Mutating an antibody Fv against ApaG

The starting design was an antibody Fv that sat against the strands and neighbouring loops of the protein ApaG from Bordetella parapertussis, mainly through its light chain. Every structure and outcome described here was computed rather than measured.

Target sequence: MSNRERPVKPYDLTVSVTPRYVPEQSDPSQQQYVFAYTVRITNTGSHPAQVISRHWIITDGEERVQEVRGLGVVGQQPLLAPGETFEYTSGCPLPTPIGTMRGTYHCVGENGIPFEVPIAEFLLAMPRTLH

Starting design: VH: EVQLVQSGAEVKKPGESLKISCKGSGYTFTDYYIGWVRQMPGKGLEWMGIIYPDDSGTRYSPSFQGQVTISADKSISTAYLQWSSLKASDTAMYYCARTDYSSVLGLYFDYWGQGTLVTVSS VL: QSVLTQPPSVSGAPGQRVTISCTGSSSNSIFFSLIHWYQQLPGTAPKLLIYGNFKRPSGVPDRFSGSKSGTSASLAITGLQSEDEADYYCQSDPFDDPIAVFGGGTKLTVL

Structure prediction before any mutation:
Amino acid sequence: MSNRERPVKPYDLTVSVTPRYVPEQSDPSQQQYVFAYTVRITNTGSHPAQVISRHWIITDGEERVQEVRGLGVVGQQPLLAPGETFEYTSGCPLPTPIGTMRGTYHCVGENGIPFEVPIAEFLLAMPRTLH
Amino acid sequence: EVQLVQSGAEVKKPGESLKISCKGSGYTFTDYYIGWVRQMPGKGLEWMGIIYPDDSGTRYSPSFQGQVTISADKSISTAYLQWSSLKASDTAMYYCARTDYSSVLGLYFDYWGQGTLVTVSS
Amino acid sequence: QSVLTQPPSVSGAPGQRVTISCTGSSSNSIFFSLIHWYQQLPGTAPKLLIYGNFKRPSGVPDRFSGSKSGTSASLAITGLQSEDEADYYCQSDPFDDPIAVFGGGTKLTVL
């Protein structure tokens, strides 16, 4: 492998999330605001690693909180080679037009050593321009 | 037209094995999950588990983990529910149903098979 | 194992409106969930009736409607017809996990 770049961690996954409001699945008159969030998990380490489980913390605009813990992501436990990206989209229904999500992926390197990957808090918000 | 066609009714004795089938047509079989649902006589619907036929990934309800085997043969667009040793309490109607779990709306079953009645009596 | 709570039975006369409730438990709150509804006519397989709390699949008449308020979801049937006599089930889909939780079912009798 190339040694010309700065050392990468042996086990490292990075997460980016792109949220969007889904108006066709929402109904503000019934306090239903559906958001989609597309997660990209990229192996930025030098060795294979597997996503084993997730922990989500969802907060709505009235500070009501739900925590979700479970195996896998969308029913899968992806094993990612260095440079590989796993992408998925899921839905988050809120009773308010604004909220947040944050969390952690629990992962295992090919050597069996567990590690955590934080998911930085991101905003779920209905666009302000409505007619 | 999307269809799920299940194998015919079965009459069995306790201790016998059984494998029932669910054949999908009118859609790309490997793009959807297949779930299995039990309905005991006079009772409600109970989710048993789900399979993604493309990779045979399975998830079982805790109540059914270790009690049945869910499998699929994607080359013939068919999912299976299997017992190694039937009990009288397995007497029920068994439905297969299709879902696209990757949907923003999550897990819901848009098309159902006609059901397979399994009767287990001594 | 958690189930969603539905009344065991409801009844109505032809032309009337009925509602069927679906509530979660402390261990299975539906507050941040979408609720789906199924109709099971006597001797037949279940059929998807409502999904995503309120959406109707093609072919389902608009006299069937779903709604959700906080921890309670409701199926409403207006203009009740004898053909509506069936069992009705709600179902939740836990947040981004491929499992399903059904309600206990409600038998609708048309008088």
């Amino acid at each position: 492998m190339s040694n010309r770049e700065r050392p990468v961690k042996p086990y490292d996954l990075t997460v980016s999330v792109t949220p969007r409001y889904v108006p066709e699945q929402s109904d503000p008159s019934q306090q239903q605001y559906v958001f989609a969030y597309t997660v990209r998990i990229t192996n930025t380490g030098s060795h294979p690693a597997q996503v084993i489980s997730r922990h989500w913390i969802i907060t709505d605009g009235e500070e009501r909180v739900q925590e979700v813990r479970g195996l896998g992501v969308v029913g899968q436990q992806p094993l990612l080679a260095p440079g590989e990206t796993f992408e998925y989209t899921s839905g988050c229904p809120l009773p308010t037009p604004i909220g947040t999500m944050r969390g952690t992926y629990h992962c295992v390197g090919e050597n069996g050593i567990p590690f955590e990957v934080p998911i930085a808090e991101f905003l779920l918000a209905m666009p302000r321009t409505l007619h | 037209e999307v269809q799920l066609v299940q194998s015919g009714a079965e009459v069995k004795k306790p201790g016998e094995s059984l494998k029932i089938s669910c054949k999908g047509s009118g859609y790309t079989f490997t793009d959807y999950y297949i779930g299995w649902v039990r309905q005991m006589p006079g009772k409600g619907l109970e989710w048993m588990g789900i399979i993604y036929p493309d990779d045979s990934g399975t998830r079982y309800s805790p109540s059914f983990q270790g009690q049945v085997t869910i499998s699929a043969d994607k080359s013939i667009s068919t999912a299976y529910l299997q017992w190694s040793s039937l009990k009288a309490s397995d007497t029920a109607m068994y439905y297969c149903a299709r879902t696209d779990y990757s949907s923003v709306l999550g897990l819901y079953f848009d098309y159902w098979g006609q059901g397979t009645l399994v009767t287990v009596s001594s | 194992q958690s189930v969603l709570t539905q009344p065991p039975s409801v009844s109505g006369a032809p032309g009337q409106r009925v509602t069927i409730s679906c509530t979660g438990s402390s261990s299975n709150s539906i507050f941040f969930s979408l609720i789906h509804w199924y109709q099971q006519l006597p001797g037949t397989a279940p059929k998807l009736l409502i999904y995503g709390n309120f959406k109707r699949p093609s072919g389902v008449p608009d006299r069937f409607s779903g709604s959700k308020s906080g921890t309670s979801a409701s199926l409403a049937i207006t203009g009740l017809q004898s053909e509506d006599e069936a069992d009705y089930y709600c179902q939740s889909d836990p947040f981004d996990d491929p499992i399903a939780v059904f309600g206990g079912g409600t038998k609708l009798t048309v008088l």

Binder residues carry H: or L: for the heavy or light chain, numbered sequentially along each, and target residues have no prefix. In CDR-L3, L:Phe95 nestled among Tyr37, Trp56, Ile58, Val68, Cys92 and Met101, while L:Asp96 formed a salt bridge with Arg54. CDR-L1 laid L:Phe31 and L:Phe32 around Pro95, CDR-L2 met the stretch from Glu24 to Gln32, and CDR-H3 touched Gly91 and Gln25. Each variant was made from, and compared with, the best design so far, called the incumbent.

Introducing L:F54S, L:D96W and L:P98N gave no real shift in predicted binding. L:Ser54 replaced aromatic packing with a hydrogen bond to Asp27. L:Trp96 gave up the salt bridge and hydrogen bonds to Tyr37 and Trp56 to lie against Gly91, Cys92 and Pro93, and L:Asn98 bonded to the Val74 backbone. Gains and losses may have cancelled, and the starting design stayed.

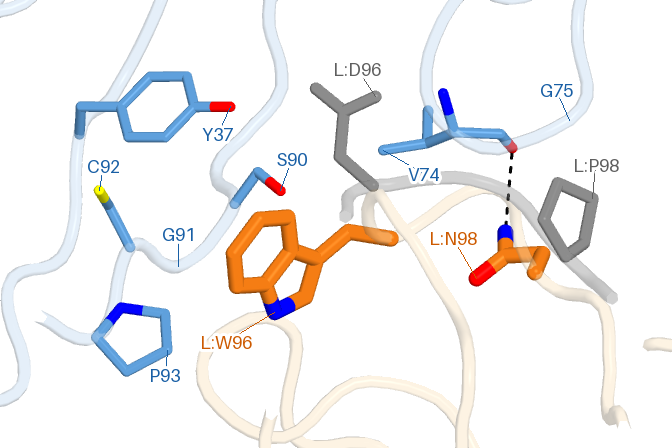
L:D96W and L:P98N near Tyr37, Val74 and Cys92, with old side chains gray, new ones orange and target residues blue. Here and below, any dashes link polar atoms that lie close in one sampled model; the text counts only contacts that most of the models share.

With H:T99V, L:F32Y and L:F95H, the binder was predicted to bind slightly less avidly. L:Tyr32 hydrogen-bonded to the Arg64 backbone but no longer rested on Asp60 or Pro95. L:His95 bonded to Tyr37 while losing Trp56, Ile58 and Met101, and H:99 had no steady contact either way. Lost packing may have outweighed the new bonds, though no single mutation could be blamed.

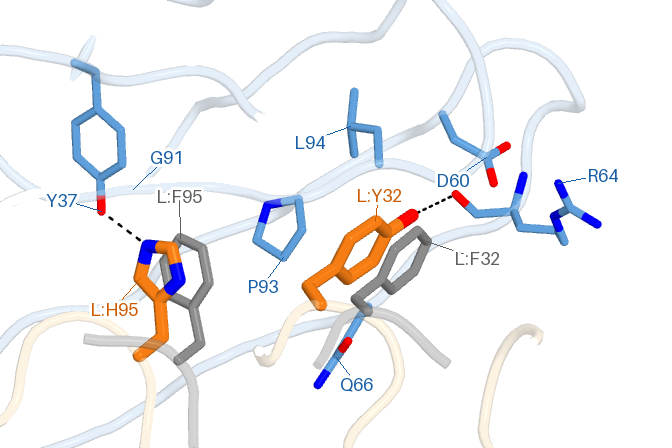
L:F95H and L:F32Y with Tyr37, Asp60, Arg64 and Gln66.

In computed binding, the H:S102L variant was impaired. This CDR-H3 serine had no lasting contact, and leucine only grazed Thr89. H:Tyr33 reached Val74 and Gly75, but CDR-L3 lost contacts with Arg54 and Gly75, suggesting that the added bulk shifted the Fv.

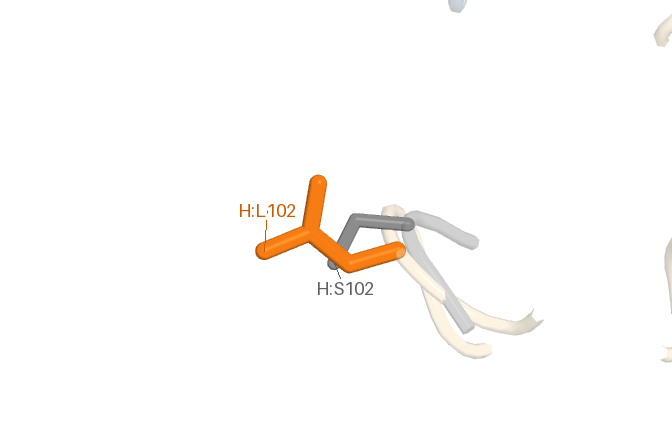
H:S102L, with no target residue close enough to be drawn.

Modelled with the target, the variant carrying H:L105Q, L:F31A and L:N53H seemed no different as a binder. H:Gln105 only brushed Gln25, L:Ala31 kept Pro95 but lost Arg64, and L:His53 dropped the hydrogen bond to Gln32. Either these contacts mattered little or new ones, such as a bond from H:Ser103 to Ser90, compensated.

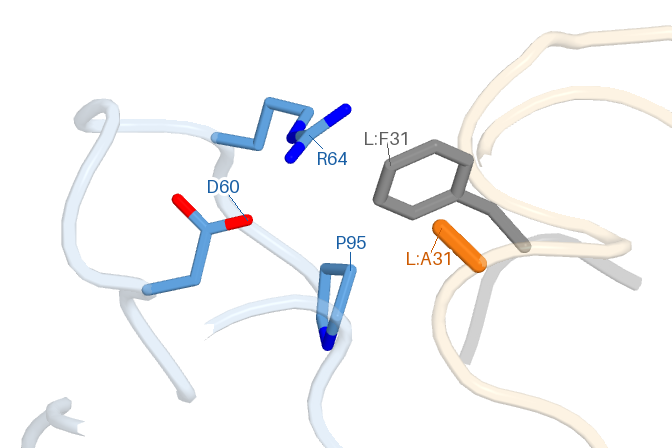
L:F31A beside Asp60, Arg64 and Pro95.

For predicted binding, H:Y101W was detrimental. Tryptophan in CDR-H3 settled against Val74, which the tyrosine had scarcely reached. However, L:Phe32 lost Asp60 and L:Phe95 lost its backbone hydrogen bond to Arg54, so the local gain may have come at the light chain's expense.

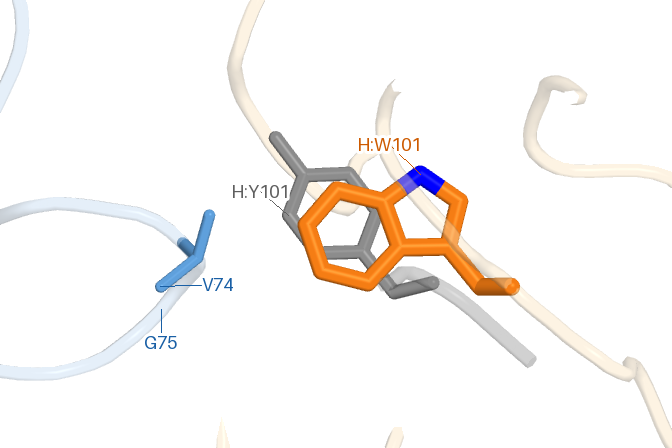
H:Y101W beside Val74 and Gly75.

Introducing L:F32G, L:S33Y and L:F95M brought a decline in predicted binding. Glycine made a backbone bond to Gln66 but had no side chain to cover Asp60, Leu94 and Pro95. L:Tyr33 reached Val68, and L:Met95 kept most of the phenylalanine's hydrophobic partners. The missing ring at L:32 was a plausible cause, although it was not tested alone.

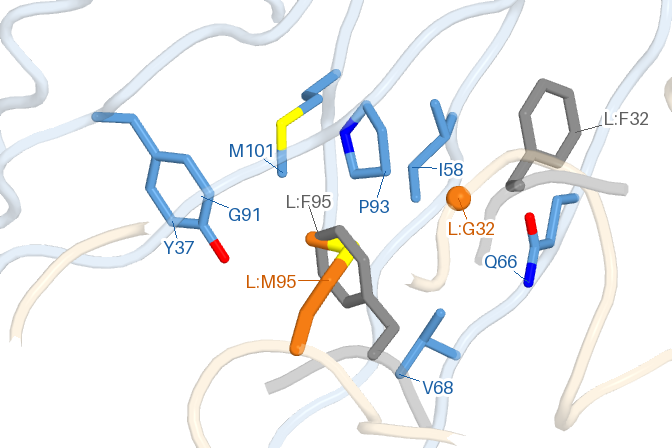
L:F95M and L:F32G with Tyr37, Ile58, Gln66 and Met101.

With L:K55G, the binder was expected to bind much as before. The CDR-L2 lysine's hydrogen bond to the Glu24 backbone disappeared, while H:Ser103 gained contact with Thr89 and Ser90. Bonds from flexible lysines compete with water, which may explain why this one seemed dispensable.

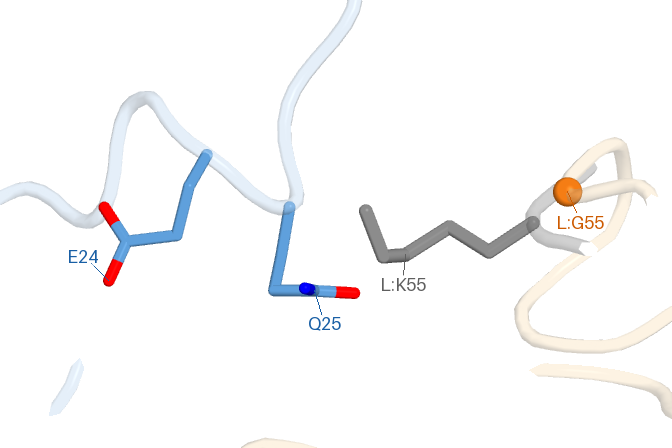
L:K55G beside Glu24 and Gln25.

In modelled binding, the H:Y101N variant was impaired. Asparagine lost even the tyrosine's faint touch on Val74, CDR-L3 lost contacts with Arg54 and Gly75, and H:Arg59 came near the similarly charged Arg54. Since larger and smaller replacements both fared worse, H:Tyr101 may have helped to position the loops. The starting design was still the incumbent.

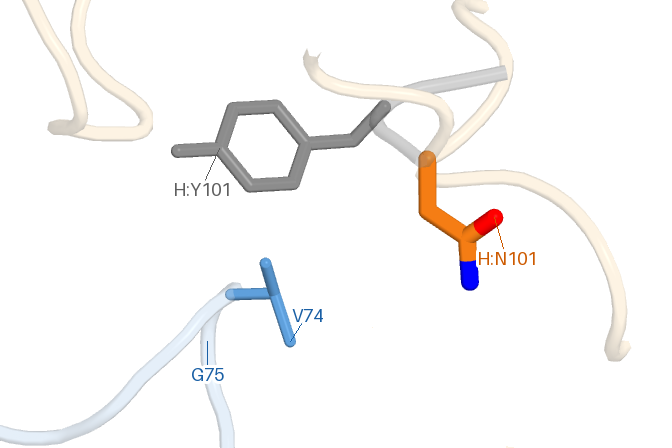
H:Y101N beside Val74 and Gly75.

Modelled in the complex, the L:F31L variant seemed a stronger binder, and it became the incumbent. Leucine stayed against Arg64 and gave up Pro95, with no contacts gained. The contacts did not explain the improvement, though a smaller hydrophobic side chain may have fitted more easily along the arginine.

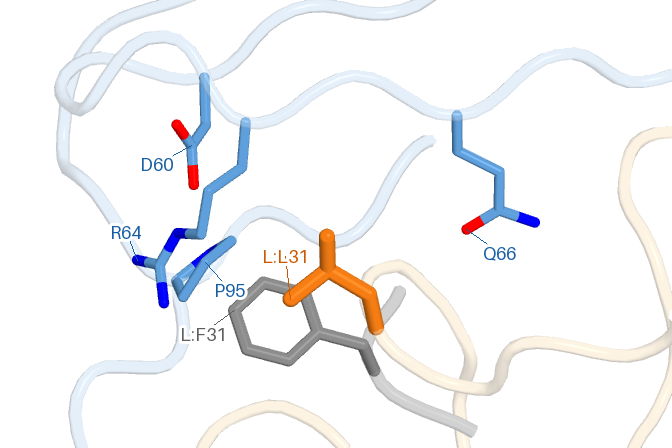
L:F31L among Asp60, Arg64, Gln66 and Pro95.

For predicted binding, the combination of L:F32Y, L:D93N and L:F95H was beneficial, and all three were carried forward. In the incumbent, L:Phe32 already reached Ile58 and made a backbone bond to Gln66. Tyrosine kept most of its packing and added hydrogen bonds to Asp60 and the Arg64 backbone. L:His95 lost Met101 but held Ile58, Val68 and Cys92, and its polar ring bonded to Tyr37. Neither residue at L:93 had a steady contact. The same tyrosine and histidine had fared slightly worse alongside H:T99V and without L:F31L or L:D93N, so context evidently mattered.

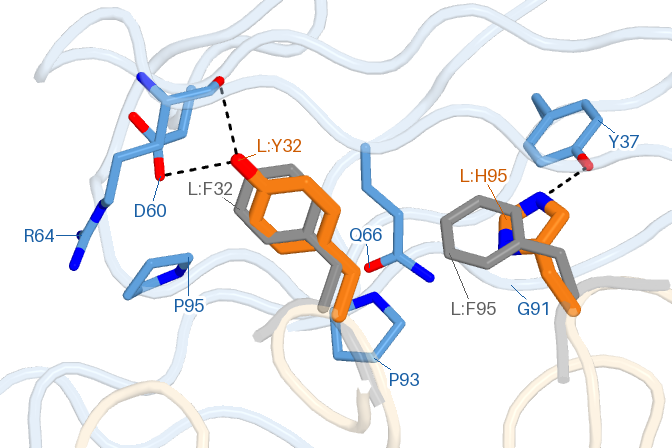
L:F32Y and L:F95H with Tyr37, Asp60, Arg64 and Pro95.

Introducing H:S103P improved predicted binding and gave a new incumbent. Like the serine, proline lay against Thr89 and made a backbone-to-backbone hydrogen bond with Gly91. With contacts unchanged, a reasonable inference was that proline's restricted backbone held CDR-H3 in a shape suited to this strand.

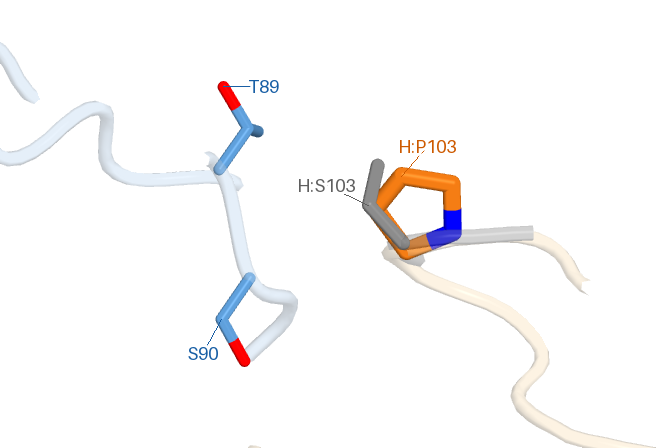
H:S103P beside Thr89 and Ser90.

With H:Y52D, L:N28Y and L:Y32F, the binder was predicted to bind more avidly, and this variant took over. Restoring phenylalanine removed the hydroxyl's bonds to Asp60 and Arg64, but the ring kept its packing and also leaned on Arg64. H:52 in CDR-H2 and L:28 in CDR-L1 had no stable target contact before or after, while L:Ser29 gained packing against Gln66. The source of the gain was unclear, but the hydroxyl appeared unnecessary.

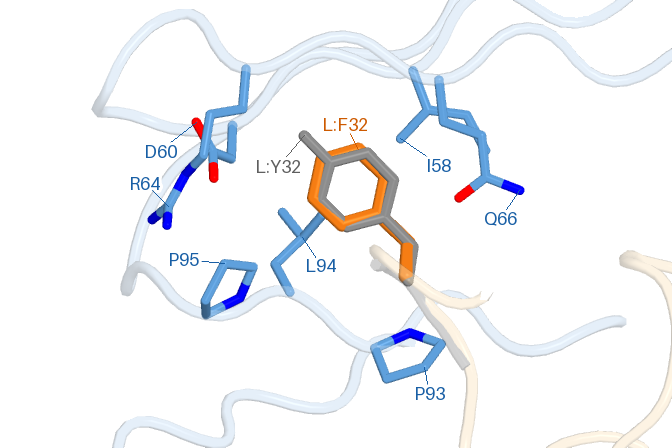
L:Y32F among Ile58, Asp60, Arg64, Gln66 and Leu94.

In computed binding, the L:F32T variant was impaired. Threonine touched Ile58 and Cys92 and hydrogen-bonded to Gln66, but lost Asp60, Arg64, Leu94 and Pro95. CDR-L2 also lost bonds to Gln32 and Glu24. This lone mutation suggested that a small polar side chain could not replace a broad ring across this patch.

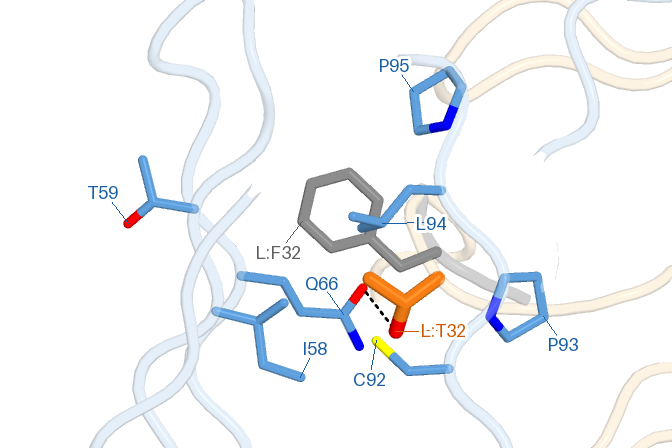
L:F32T among Ile58, Gln66, Cys92 and Leu94.

Modelled with the target, the H:S102H variant seemed to bind about as well as the incumbent and was not kept. Histidine only skimmed Gln25, where serine had made no steady contact. L:Asp97 gained a salt bridge to Arg54, and L:Ser29 lost its backbone bond to Gln66. Bulk alone therefore seemed insufficient to explain the earlier leucine result.

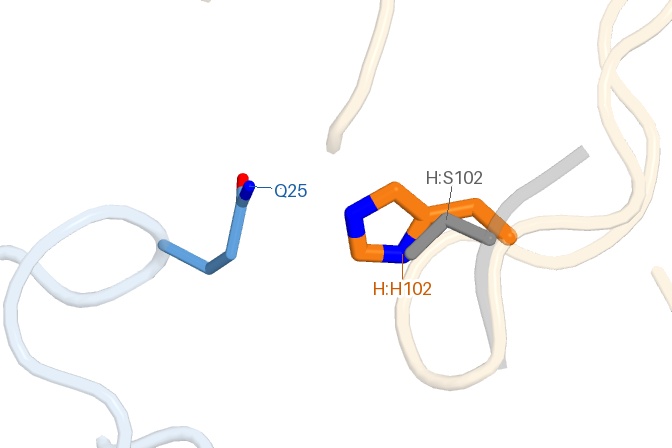
H:S102H beside Gln25.

For predicted binding, the combination of L:F32Y, L:S33L and L:L34F was neutral, and the incumbent stayed. Tyrosine regained its bonds to Asp60 and Arg64, L:Leu33 hardly met the target, and L:Phe34 added Val34 to the existing Pro93 contact. Meanwhile L:Leu31 lost Arg64 and L:His95 lost Tyr37, which may have offset those gains.

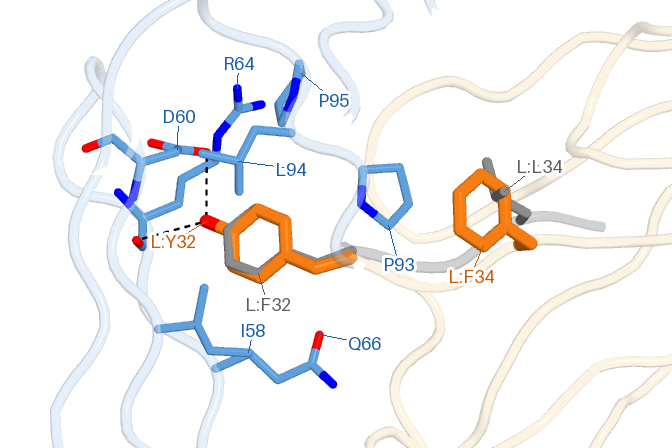
L:F32Y and L:L34F with Asp60, Arg64, Gln66 and Pro93.

The best design overall carried H:Y52D, H:S103P, L:N28Y, L:F31L, L:D93N and L:F95H, with L:32 back at phenylalanine. Its predicted binding was far better than that of the starting design, and its interface was modelled with confidence.

Final design: VH: EVQLVQSGAEVKKPGESLKISCKGSGYTFTDYYIGWVRQMPGKGLEWMGIIDPDDSGTRYSPSFQGQVTISADKSISTAYLQWSSLKASDTAMYYCARTDYSPVLGLYFDYWGQGTLVTVSS VL: QSVLTQPPSVSGAPGQRVTISCTGSSSYSILFSLIHWYQQLPGTAPKLLIYGNFKRPSGVPDRFSGSKSGTSASLAITGLQSEDEADYYCQSNPHDDPIAVFGGGTKLTVL

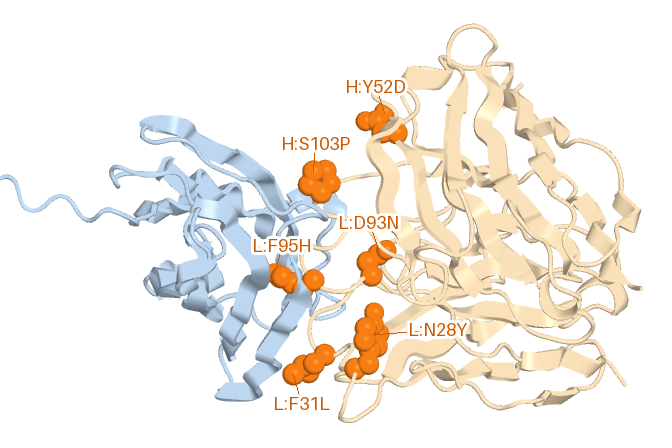
The final complex, with the target pale blue, the binder pale orange and side chains that differ from the start as orange spheres.

Against ApaG, the predictions favored an interface built on two light-chain rings. L:32 called for phenylalanine or tyrosine spanning Ile58, Asp60, Gln66, Leu94 and Pro95. L:95 suited a ring against Ile58, Val68 and Cys92, with histidine also bonding to Tyr37, although its benefit was never isolated. Around these, the predictions preferred leucine to phenylalanine at L:31, beside Arg64, and proline to serine at H:103, beside Thr89. L:Asp96 kept its salt bridge to Arg54, though a variant without it fared about the same, and the CDR-L2 side chains tolerated change.

The predictions argued against shrinking L:32, replacing H:Tyr101 with tryptophan or asparagine, and placing leucine at H:102. They tended to favor preserved packing and a well-set backbone over simply adding contacts.